Q: What surface does this nanobody cover on its target, holo-[acyl-carrier-protein] synthase from Puccinia?

Target: MVVRLSTWIVDISGWEPDPIEWTATLAQFSPEIQAKIRSYHHHIDAQRSLVGKLLVHTIVCRTYSVPWDSIKIQTRSDGKPYLDTPLPPGCRFQFNLSHDGSMVVCCFSEENWGPLTTQATTQKISVSPGIQATR

Starting nanobody: EVQLQASGGGLVQAGGSLRLSCAASRSISGFPELGWYRQAPGKQRELVASIIGGVFIIYPDSVKGRFAISRDNAENTVYLQMNSLKPEDTAVYYCNTEDRSGRNFWGQGTQVTVSS

Modelled complex:
Amino acid sequence: MVVRLSTWIVDISGWEPDPIEWTATLAQFSPEIQAKIRSYHHHIDAQRSLVGKLLVHTIVCRTYSVPWDSIKIQTRSDGKPYLDTPLPPGCRFQFNLSHDGSMVVCCFSEENWGPLTTQATTQKISVSPGIQATR
Amino acid sequence: EVQLQASGGGLVQAGGSLRLSCAASRSISGFPELGWYRQAPGKQRELVASIIGGVFIIYPDSVKGRFAISRDNAENTVYLQMNSLKPEDTAVYYCNTEDRSGRNFWGQGTQVTVSS
């Protein structure tokens, strides 16, 4: 079994999306996820949650070459999120999301058939500037 | 279905700057992946910059700090600002987008040549 452990870190302190960009970003997700993000009382909590969802979608799409719309993130009865997306045979994906201040962190593991090994990486991810004026 | 057209390439001396543009035939604000790639003769096409989910920006180490991707949704255009250009940046540059169902769309490339 091959296990790869990775950590992606995003600093959202400079991220100021305008309402149009916020809506467009949010619209990429299921109605359930949209409702959850809209339910936060404080905008910073909504931002952290949205970035967390973006991280998982990005990681899964790039790692397994699956379409964005095929990604399903569900919540267990204990409140922890998990990936409910069919992956290639022999692949397992597990993740944890956390945050502290302006930092949003996704730690994840990838398991494949093969000799027993463990690899670990950490990656800082930049966020784009807000969208300029729209019509 | 979207059509992409990259432009803004040319000949520039090392240390110079260029700004590439990629015009889209329709709105690209809902596309989860927008990116610039380049291909030098005899090499594989490689990622240069991408915007993912409308929010995340990724650069390979070879261009980080020198190149900046951006977009203008009102003009349906993606940009690549290239600063501190080096001869090894010489390549044909392509823009790309991927829709939510996984379909990839590629523009025709624009040549960037950096002389020493």
């Amino acid at each position: 079994m091959v296990v790869r452990l990775s950590t992606w870190i995003v600093d959202i302190s400079g991220w100021e999306p305008d309402p149009i960009e916020w809506t467009a970003t949010l619209a990429q997700f299921s109605p359930e996820i949209q409702a959850k993000i809209r339910s936060y009382h404080h905008h910073i909590d909504a931002q952290r949650s949205l970035v967390g969802k973006l991280l998982v979608h990005t990681i899964v799409c790039r790692t397994y070459s699956v379409p964005w719309d095929s990604i399903k993130i569900q919540t267990r009865s204990d409140g922890k999120p998990y990936l409910d997306t069919p992956l290639p045979p022999g692949c397992r994906f597990q993740f944890n999301l956390s945050h502290d201040g302006s930092m949003v962190v996704c730690c994840f593991s990838e398991e494949n058939w093969g000799p027993l090994t463990t690899q670990a990486t950490t990656q800082k991810i930049s966020v784009s500037p807000g969208i300029q004026a729209t019509r | 279905e979207v059509q992409l057209q990259a432009s803004g390439g040319g000949l520039v001396q090392a240390g110079g700057s260029l700004r590439l543009s990629c015009a889209a035939s329709r709105s690209i604000s809902g596309f989860p992946e927008l990116g610039w790639y380049r291909q030098a003769p005899g090499k594989q096409r490689e990622l240069v910059a991408s915007i993912i989910g409308g929010v995340f920006i990724i650069y390979p180490d070879s261009v980080k700090g020198r190149f900046a991707i951006s977009r203008d949704n009102a003009e349906n255009t993606v940009y690549l600002q290239m600063n501190s250009l080096k001869p090894e940046d010489t390549a044909v540059y392509y823009c790309n987008t991927e829709d939510r169902s996984g379909r990839n769309f590629w523009g025709q490339g624009t040549q960037v040549t950096v002389s020493s």

A: It covers a patch of helices and strands. The binder's CDR2 runs alongside target Ser126 to Ser128, with Phe56 among hydrophobic side chains, while CDR1 and CDR3 meet target Trp68. Numbering is sequential along each chain, with no antibody scheme. Every structure here, and every gain, loss or tie, is computed rather than measured.

Q: True or false: Ile57→Leu/Arg100→Lys would boost the binder's affinity.

A: True, predicted affinity rises. Leu57 keeps the backbone hydrogen bond to target Ser126 and adds contact with Ser126 and Val127. Lys100 gives up the salt bridge to target Asp69, but keeps the backbone bonds to Trp68 and Asp69 and gains one to Ala27's backbone. Either substitution could be responsible, and both enter the parent sequence.

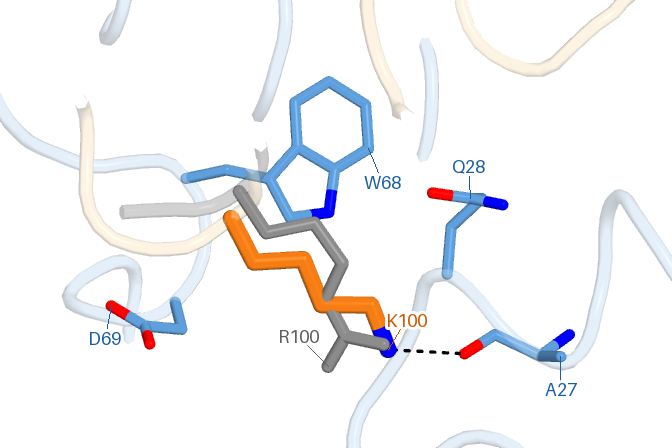
Arg100→Lys, old side chain gray and new orange, with target Ala27, Gln28, Trp68 and Asp69 in blue. These views use one predicted model apiece and draw its polar contacts as dashes; some don't hold up in repeat predictions, and the text doesn't count them.

Q: After Ser29→Glu/Gly102→Ser, does the binder bind more or less avidly?

A: Far less avidly, in the model. Ser29's backbone bonds to target Gln28, whereas Glu29 rests against Ala24 instead. Ser102 leans more closely on target Pro67. The lost bond may contribute, but hardly explains so large a drop.

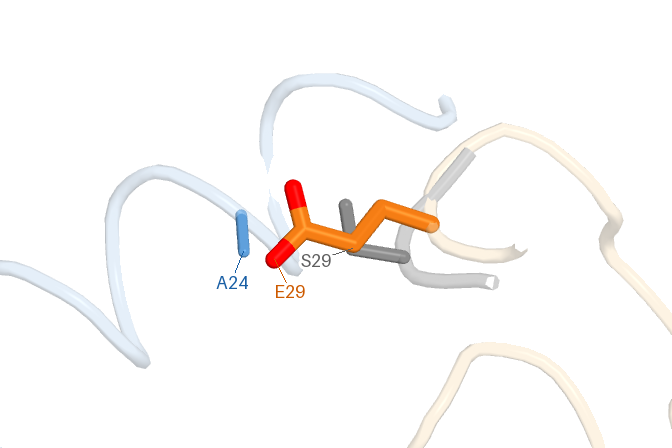
Ser29→Glu beside target Ala24.

Q: What's the likely effect of Ser50→Gly/Ile52→Pro?

A: A large predicted loss, with no reliable placement of the binder. In the parent sequence, Ser50 hydrogen-bonds to target Arg62 and Ile52 lies against Thr58 and Trp68. Glycine removes the hydroxyl and proline constrains the backbone, which could unsettle CDR2.

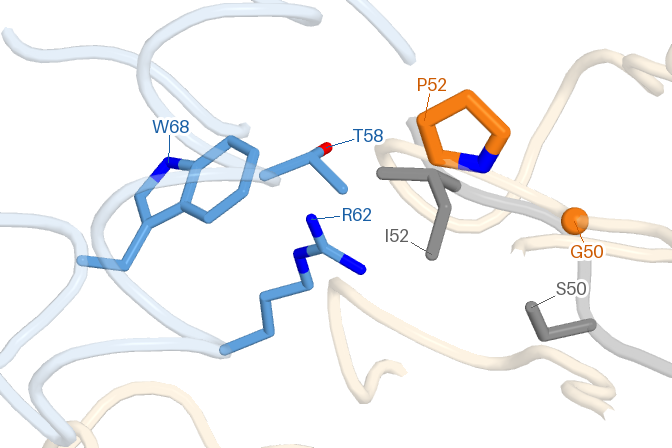
Ser50→Gly/Ile52→Pro with target Thr58, Arg62 and Trp68.

Q: True or false: Gly30→Ser/Leu57→Met would raise affinity.

A: False; computed affinity falls. Position 30 only grazes target Gln28 either way. Met57 retains the backbone bond to target Ser126 but loses Val127, so branched leucine may fit this strand better than flexible methionine.

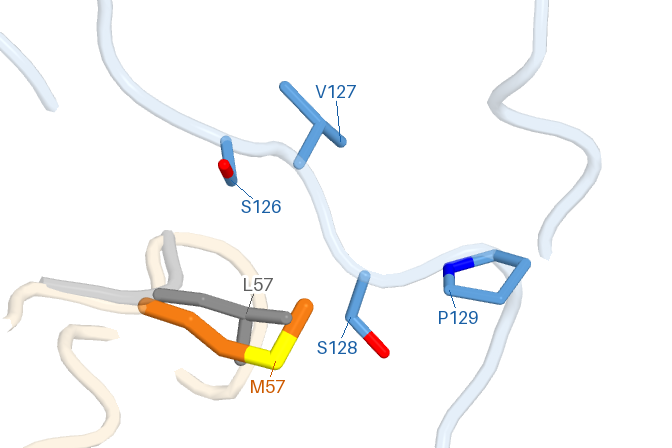
Leu57→Met with target Ser126 to Pro129.

Q: Does Phe31→Pro/Leu57→Pro make binding more or less avid?

A: Much less avid, as modelled. The binder docks differently, with Pro31 on target Trp68 and Pro57 on Ile131. Proline has no backbone NH to donate, which plausibly explains why position 57 stops pairing with target Ser126.

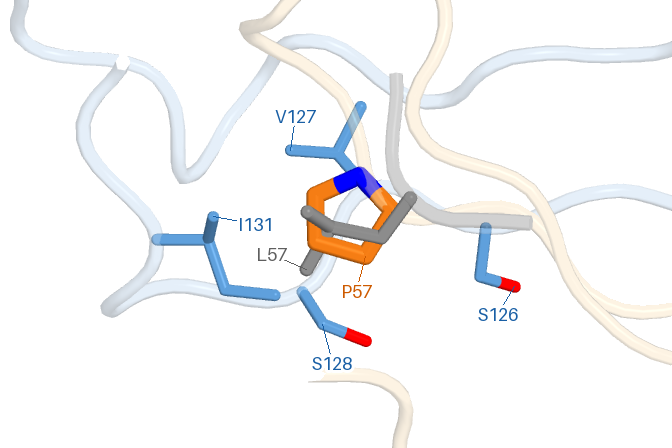
Leu57→Pro with target Ser126, Val127, Ser128 and Ile131.

Q: What should Gly53→Pro/Phe56→His do?

A: Binding is expected to drop sharply, and no dependable pose emerges. Gly53's backbone bonds to target Thr25, and Phe56 nestles among Val10, Val51, Leu54, Leu55, Ile125 and Val127. Proline may distort the turn, and polar histidine probably suits that greasy pocket poorly.

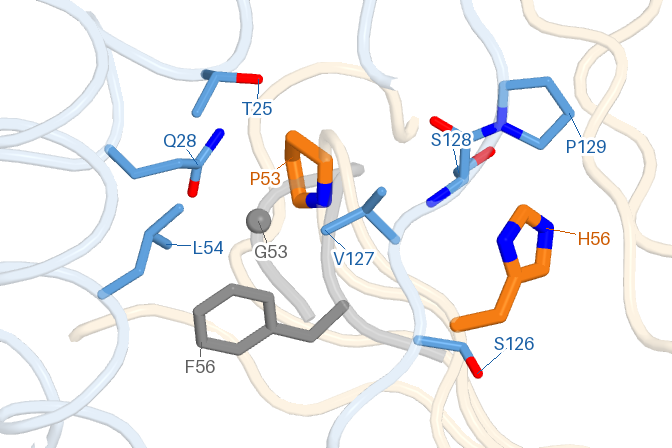
Gly53→Pro/Phe56→His overlaid on the parent pose, near target Thr25, Gln28, Leu54 and Val127.

Q: True or false: Pro32→Val/Phe56→Leu would strengthen binding.

A: True, predicted binding improves. Val32 keeps target Trp68 and also reaches Gln28. Leu56 loses target Val51 and Val127 but still meets Val10, Leu54, Leu55 and Ile125, so the pocket apparently needs no aromatic ring. Their separate effects are unknown; both join the parent sequence.

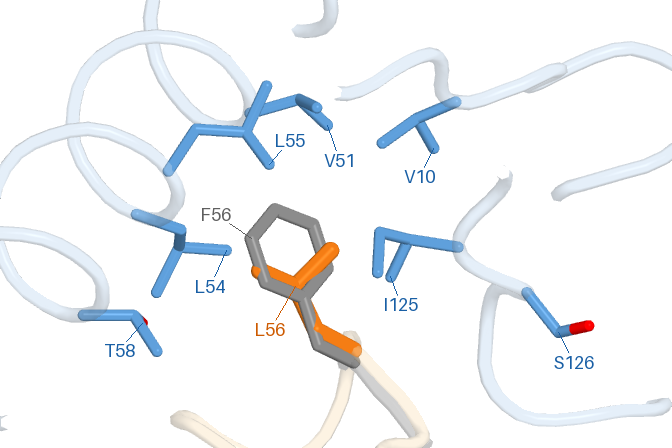
Phe56→Leu among target Val10, Val51, Leu54, Leu55 and Ile125.

Q: After Val32→Ser/Leu56→Asn, is binding more or less avid?

A: Far less avid, by prediction, and the binder's position becomes uncertain. Polar groups replace the hydrocarbon facing target Trp68 and filling the Leu54, Leu55 and Ile125 pocket. Asparagine is about leucine's size, suggesting that bulk alone is insufficient, though Ser32 may share the blame.

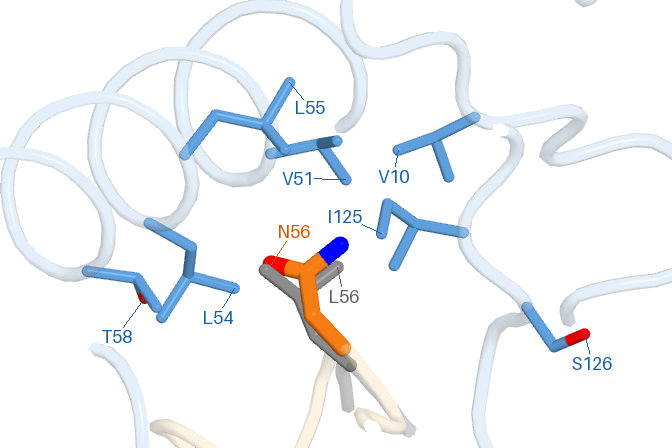
Leu56→Asn overlaid on the parent pose, near target Leu54, Leu55 and Ile125.

Q: What's the likely effect of Gly54→Ser/Leu56→Arg?

A: A steep loss in computed binding. The pose shifts, and Arg56 leaves the pocket for target Ser128 and Gly130, forming a salt bridge with Glu21. Ser54 bonds to target Glu21 and Thr25, where glycine merely brushed Ser128. These polar contacts apparently cannot replace a buried leucine.

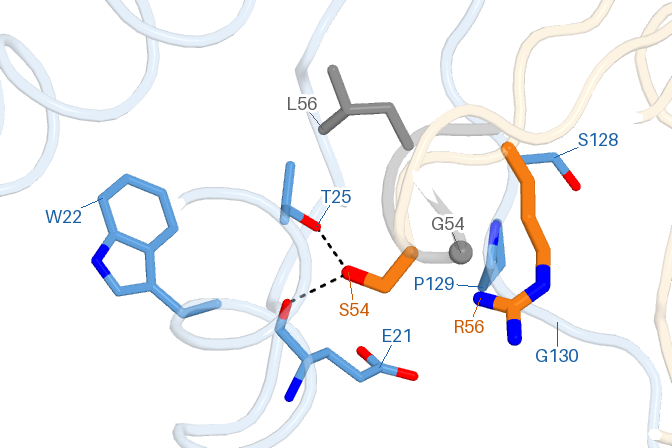
Gly54→Ser/Leu56→Arg with target Glu21, Thr25, Ser128 and Gly130, the parent binder overlaid on the variant's pose.

Q: True or false: Gly54→Phe/Leu56→Glu would increase affinity.

A: False; modelled affinity plunges. In a shifted pose, Phe54 lies against target Glu21 and Ala24, while Glu56 abandons the pocket to bond with the backbone of Ser128 and Gly130. The pocket seems to reject either charge, although both charged variants also lose Gly54.

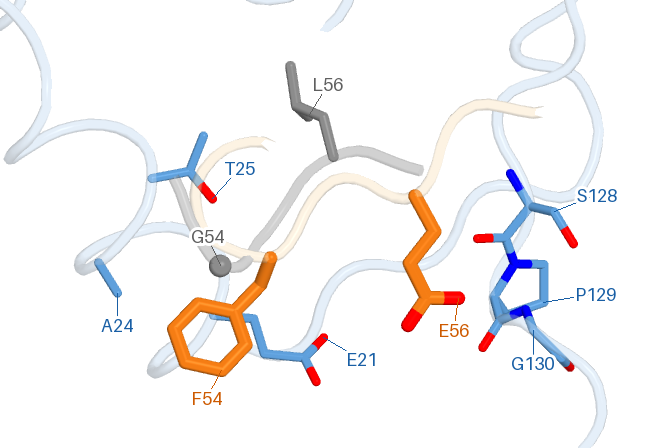
Gly54→Phe/Leu56→Glu with target Glu21, Ala24, Ser128 and Gly130, the parent binder overlaid on the variant's pose.

Q: With Glu33→Ser/Gly53→Ala, does the binder hold on more or less avidly?

A: More avidly, the prediction says. Ser33 gives up the salt bridge to target Arg62 and finds no lasting partner, while Ala53 keeps the backbone bond to Thr25. Binder Ser29 regains a bond to target Gln28. Alanine may steady the turn, but the contacts don't clearly explain the gain. The parent sequence takes both substitutions.

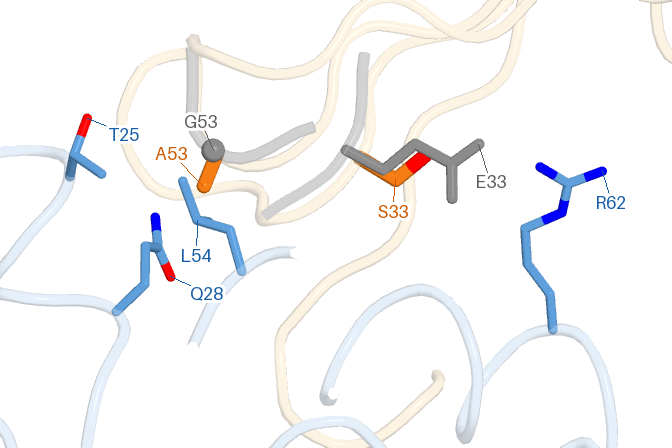
Glu33→Ser/Gly53→Ala with target Thr25, Gln28, Leu54 and Arg62.

Q: What is expected from Val55→Leu/Ile58→Pro?

A: A large predicted loss. As the pose shifts, Leu55 loses valine's contacts with target Trp15 and Thr25 and its backbone bond to Ser128. Pro58 keeps target Ile125 but trades Trp8 for Gln123. Binder Leu56 also loses target Leu54 and Ile125, suggesting that its neighbours help seat it.

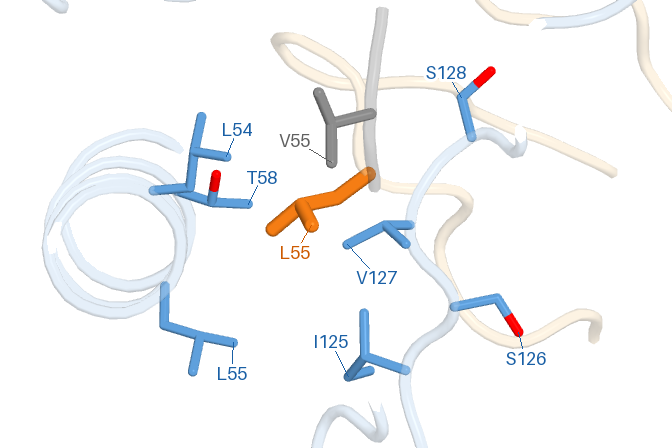
Val55→Leu with target Leu54, Leu55, Ile125, Val127 and Ser128.

Q: True or false: Val32→Ile/Leu57→Tyr would boost affinity.

A: False; predicted affinity stays about level. Ile32 keeps target Trp68 and adds Gln28, and Tyr57 preserves leucine's contacts while reaching Pro129. Binder Ser29 and Val55 lose backbone bonds, perhaps offsetting the gains. The parent sequence stands.

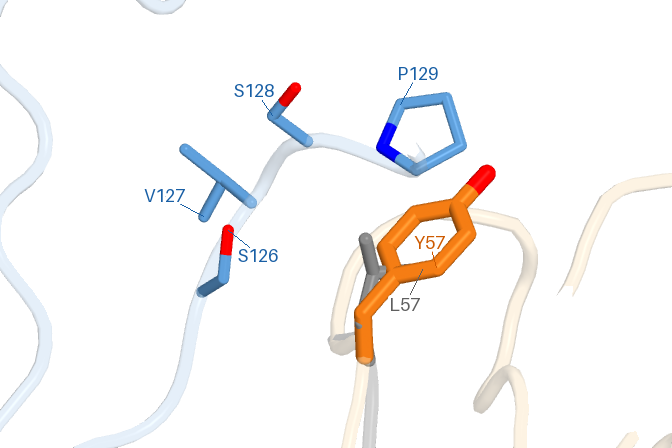
Leu57→Tyr along target Ser126 to Pro129.

Q: After Val32→Ala/Ala53→Thr, is binding more or less avid?

A: Less avid, in the model. Ala32 still touches target Trp68, with a smaller side chain. Thr53 meets target Gln28, Leu54 and Trp68 but loses the backbone bond to Thr25, so a branched residue may crowd this turn.

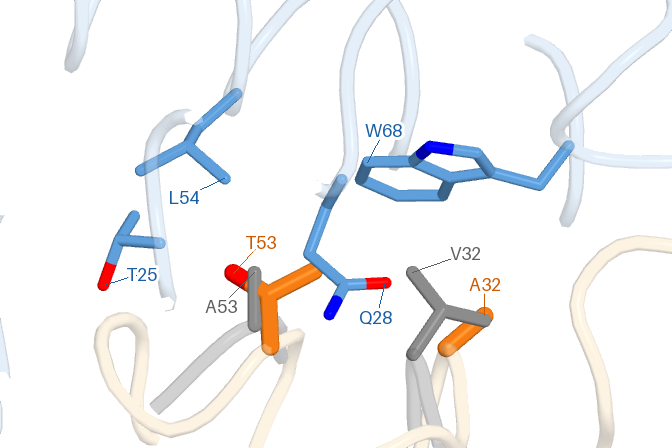
Val32→Ala/Ala53→Thr with target Thr25, Gln28, Leu54 and Trp68.

Q: What's the likely effect of Phe31→Leu/Leu56→Asn?

A: A loss in predicted binding. Phe31 only skims target Gln28, and Leu31 has no consistent contact. The pose shifts, and Asn56 exchanges the pocket for a backbone bond to target Ser128. Asparagine has now fared poorly in different pairings, which points to position 56.

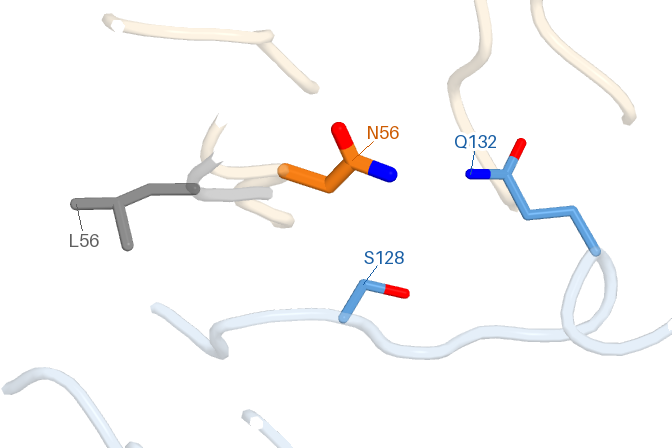
Leu56→Asn with target Ser128 and Gln132, the parent binder overlaid on the variant's pose.

Q: True or false: Ser101→Asp/Gly102→Phe would tighten binding.

A: False; computed affinity falls steeply. Asp101 brings negative charge close to target Asp69, and Phe102 settles on Ser65, where glycine grazed Pro67. Binder Lys100 loses its backbone bond to Asp69. Repulsion is a plausible cause, though replacing Gly102 may also hurt.

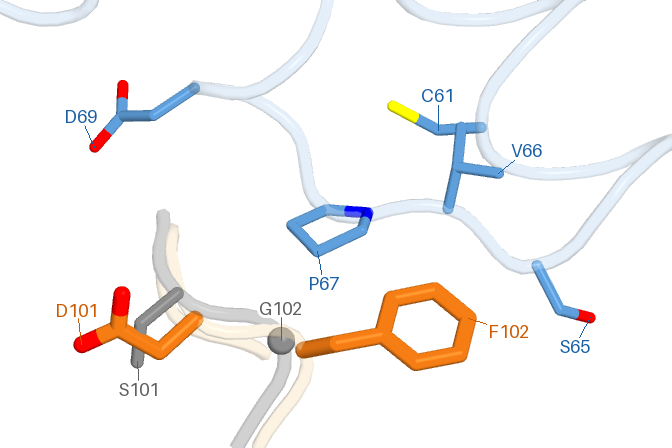
Ser101→Asp/Gly102→Phe with target Ser65, Pro67 and Asp69.

Q: Does Gly30→Ser/Ile52→Met leave binding more or less avid?

A: Neither; predicted binding looks unchanged, and the parent sequence stays. Met52 covers target Thr58 and Trp68 as isoleucine does, and Ser30 remains at the fringe of Gln28. That tolerance suggests Met57 was the costlier substitution in the earlier variant with Ser30.

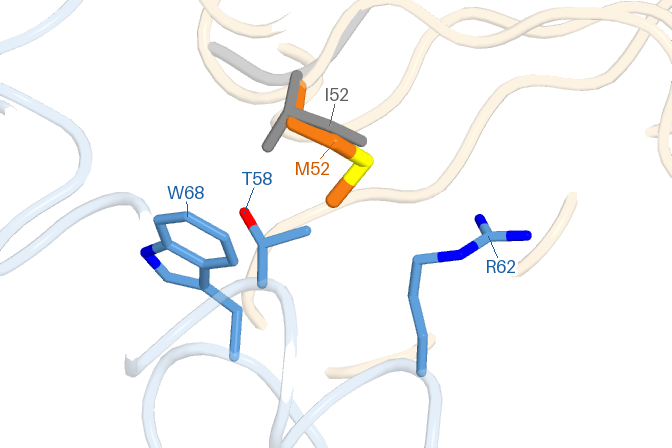
Ile52→Met with target Thr58, Arg62 and Trp68.

Q: Which design comes out best overall?

A: The one carrying Pro32→Val/Glu33→Ser/Gly53→Ala/Phe56→Leu/Ile57→Leu/Arg100→Lys. It is predicted to bind far better than the starting nanobody, with a confidently modelled interface.

Final sequence: EVQLQASGGGLVQAGGSLRLSCAASRSISGFVSLGWYRQAPGKQRELVASIIAGVLLIYPDSVKGRFAISRDNAENTVYLQMNSLKPEDTAVYYCNTEDKSGRNFWGQGTQVTVSS

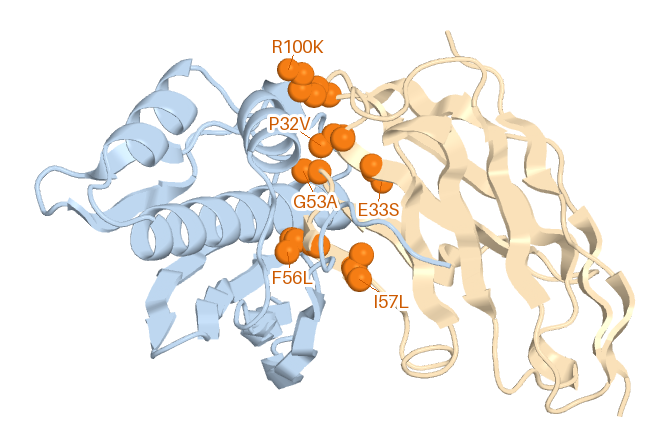
The final complex, target pale blue and binder pale orange, with side chains that differ from the start as orange spheres.

Q: What does this target want from a binder?

A: The predictions favor a hydrophobic CDR2 held by backbone hydrogen bonds. Binder position 56 needs a nonpolar side chain such as leucine against target Leu54, Leu55 and Ile125. Around it, Val55 and Leu57 pair with the target backbone at Ser128 and Ser126, Ile58 covers Trp8 and Ile125, and a small residue at 53 bonds to Thr25.

Target Trp68 is best met by valine or isoleucine at binder position 32 and isoleucine or methionine at 52. Binder Lys100 holds the backbone of target Trp68 and Asp69, and Ser29 bonds to Gln28. The starting salt bridges appear dispensable.

Since substitutions come in pairs, individual effects remain inferences. Still, the predictions argue against polar or charged residues at 56, proline in CDR2, negative charge beside target Asp69, and replacing the binder's Gly54 or Gly102.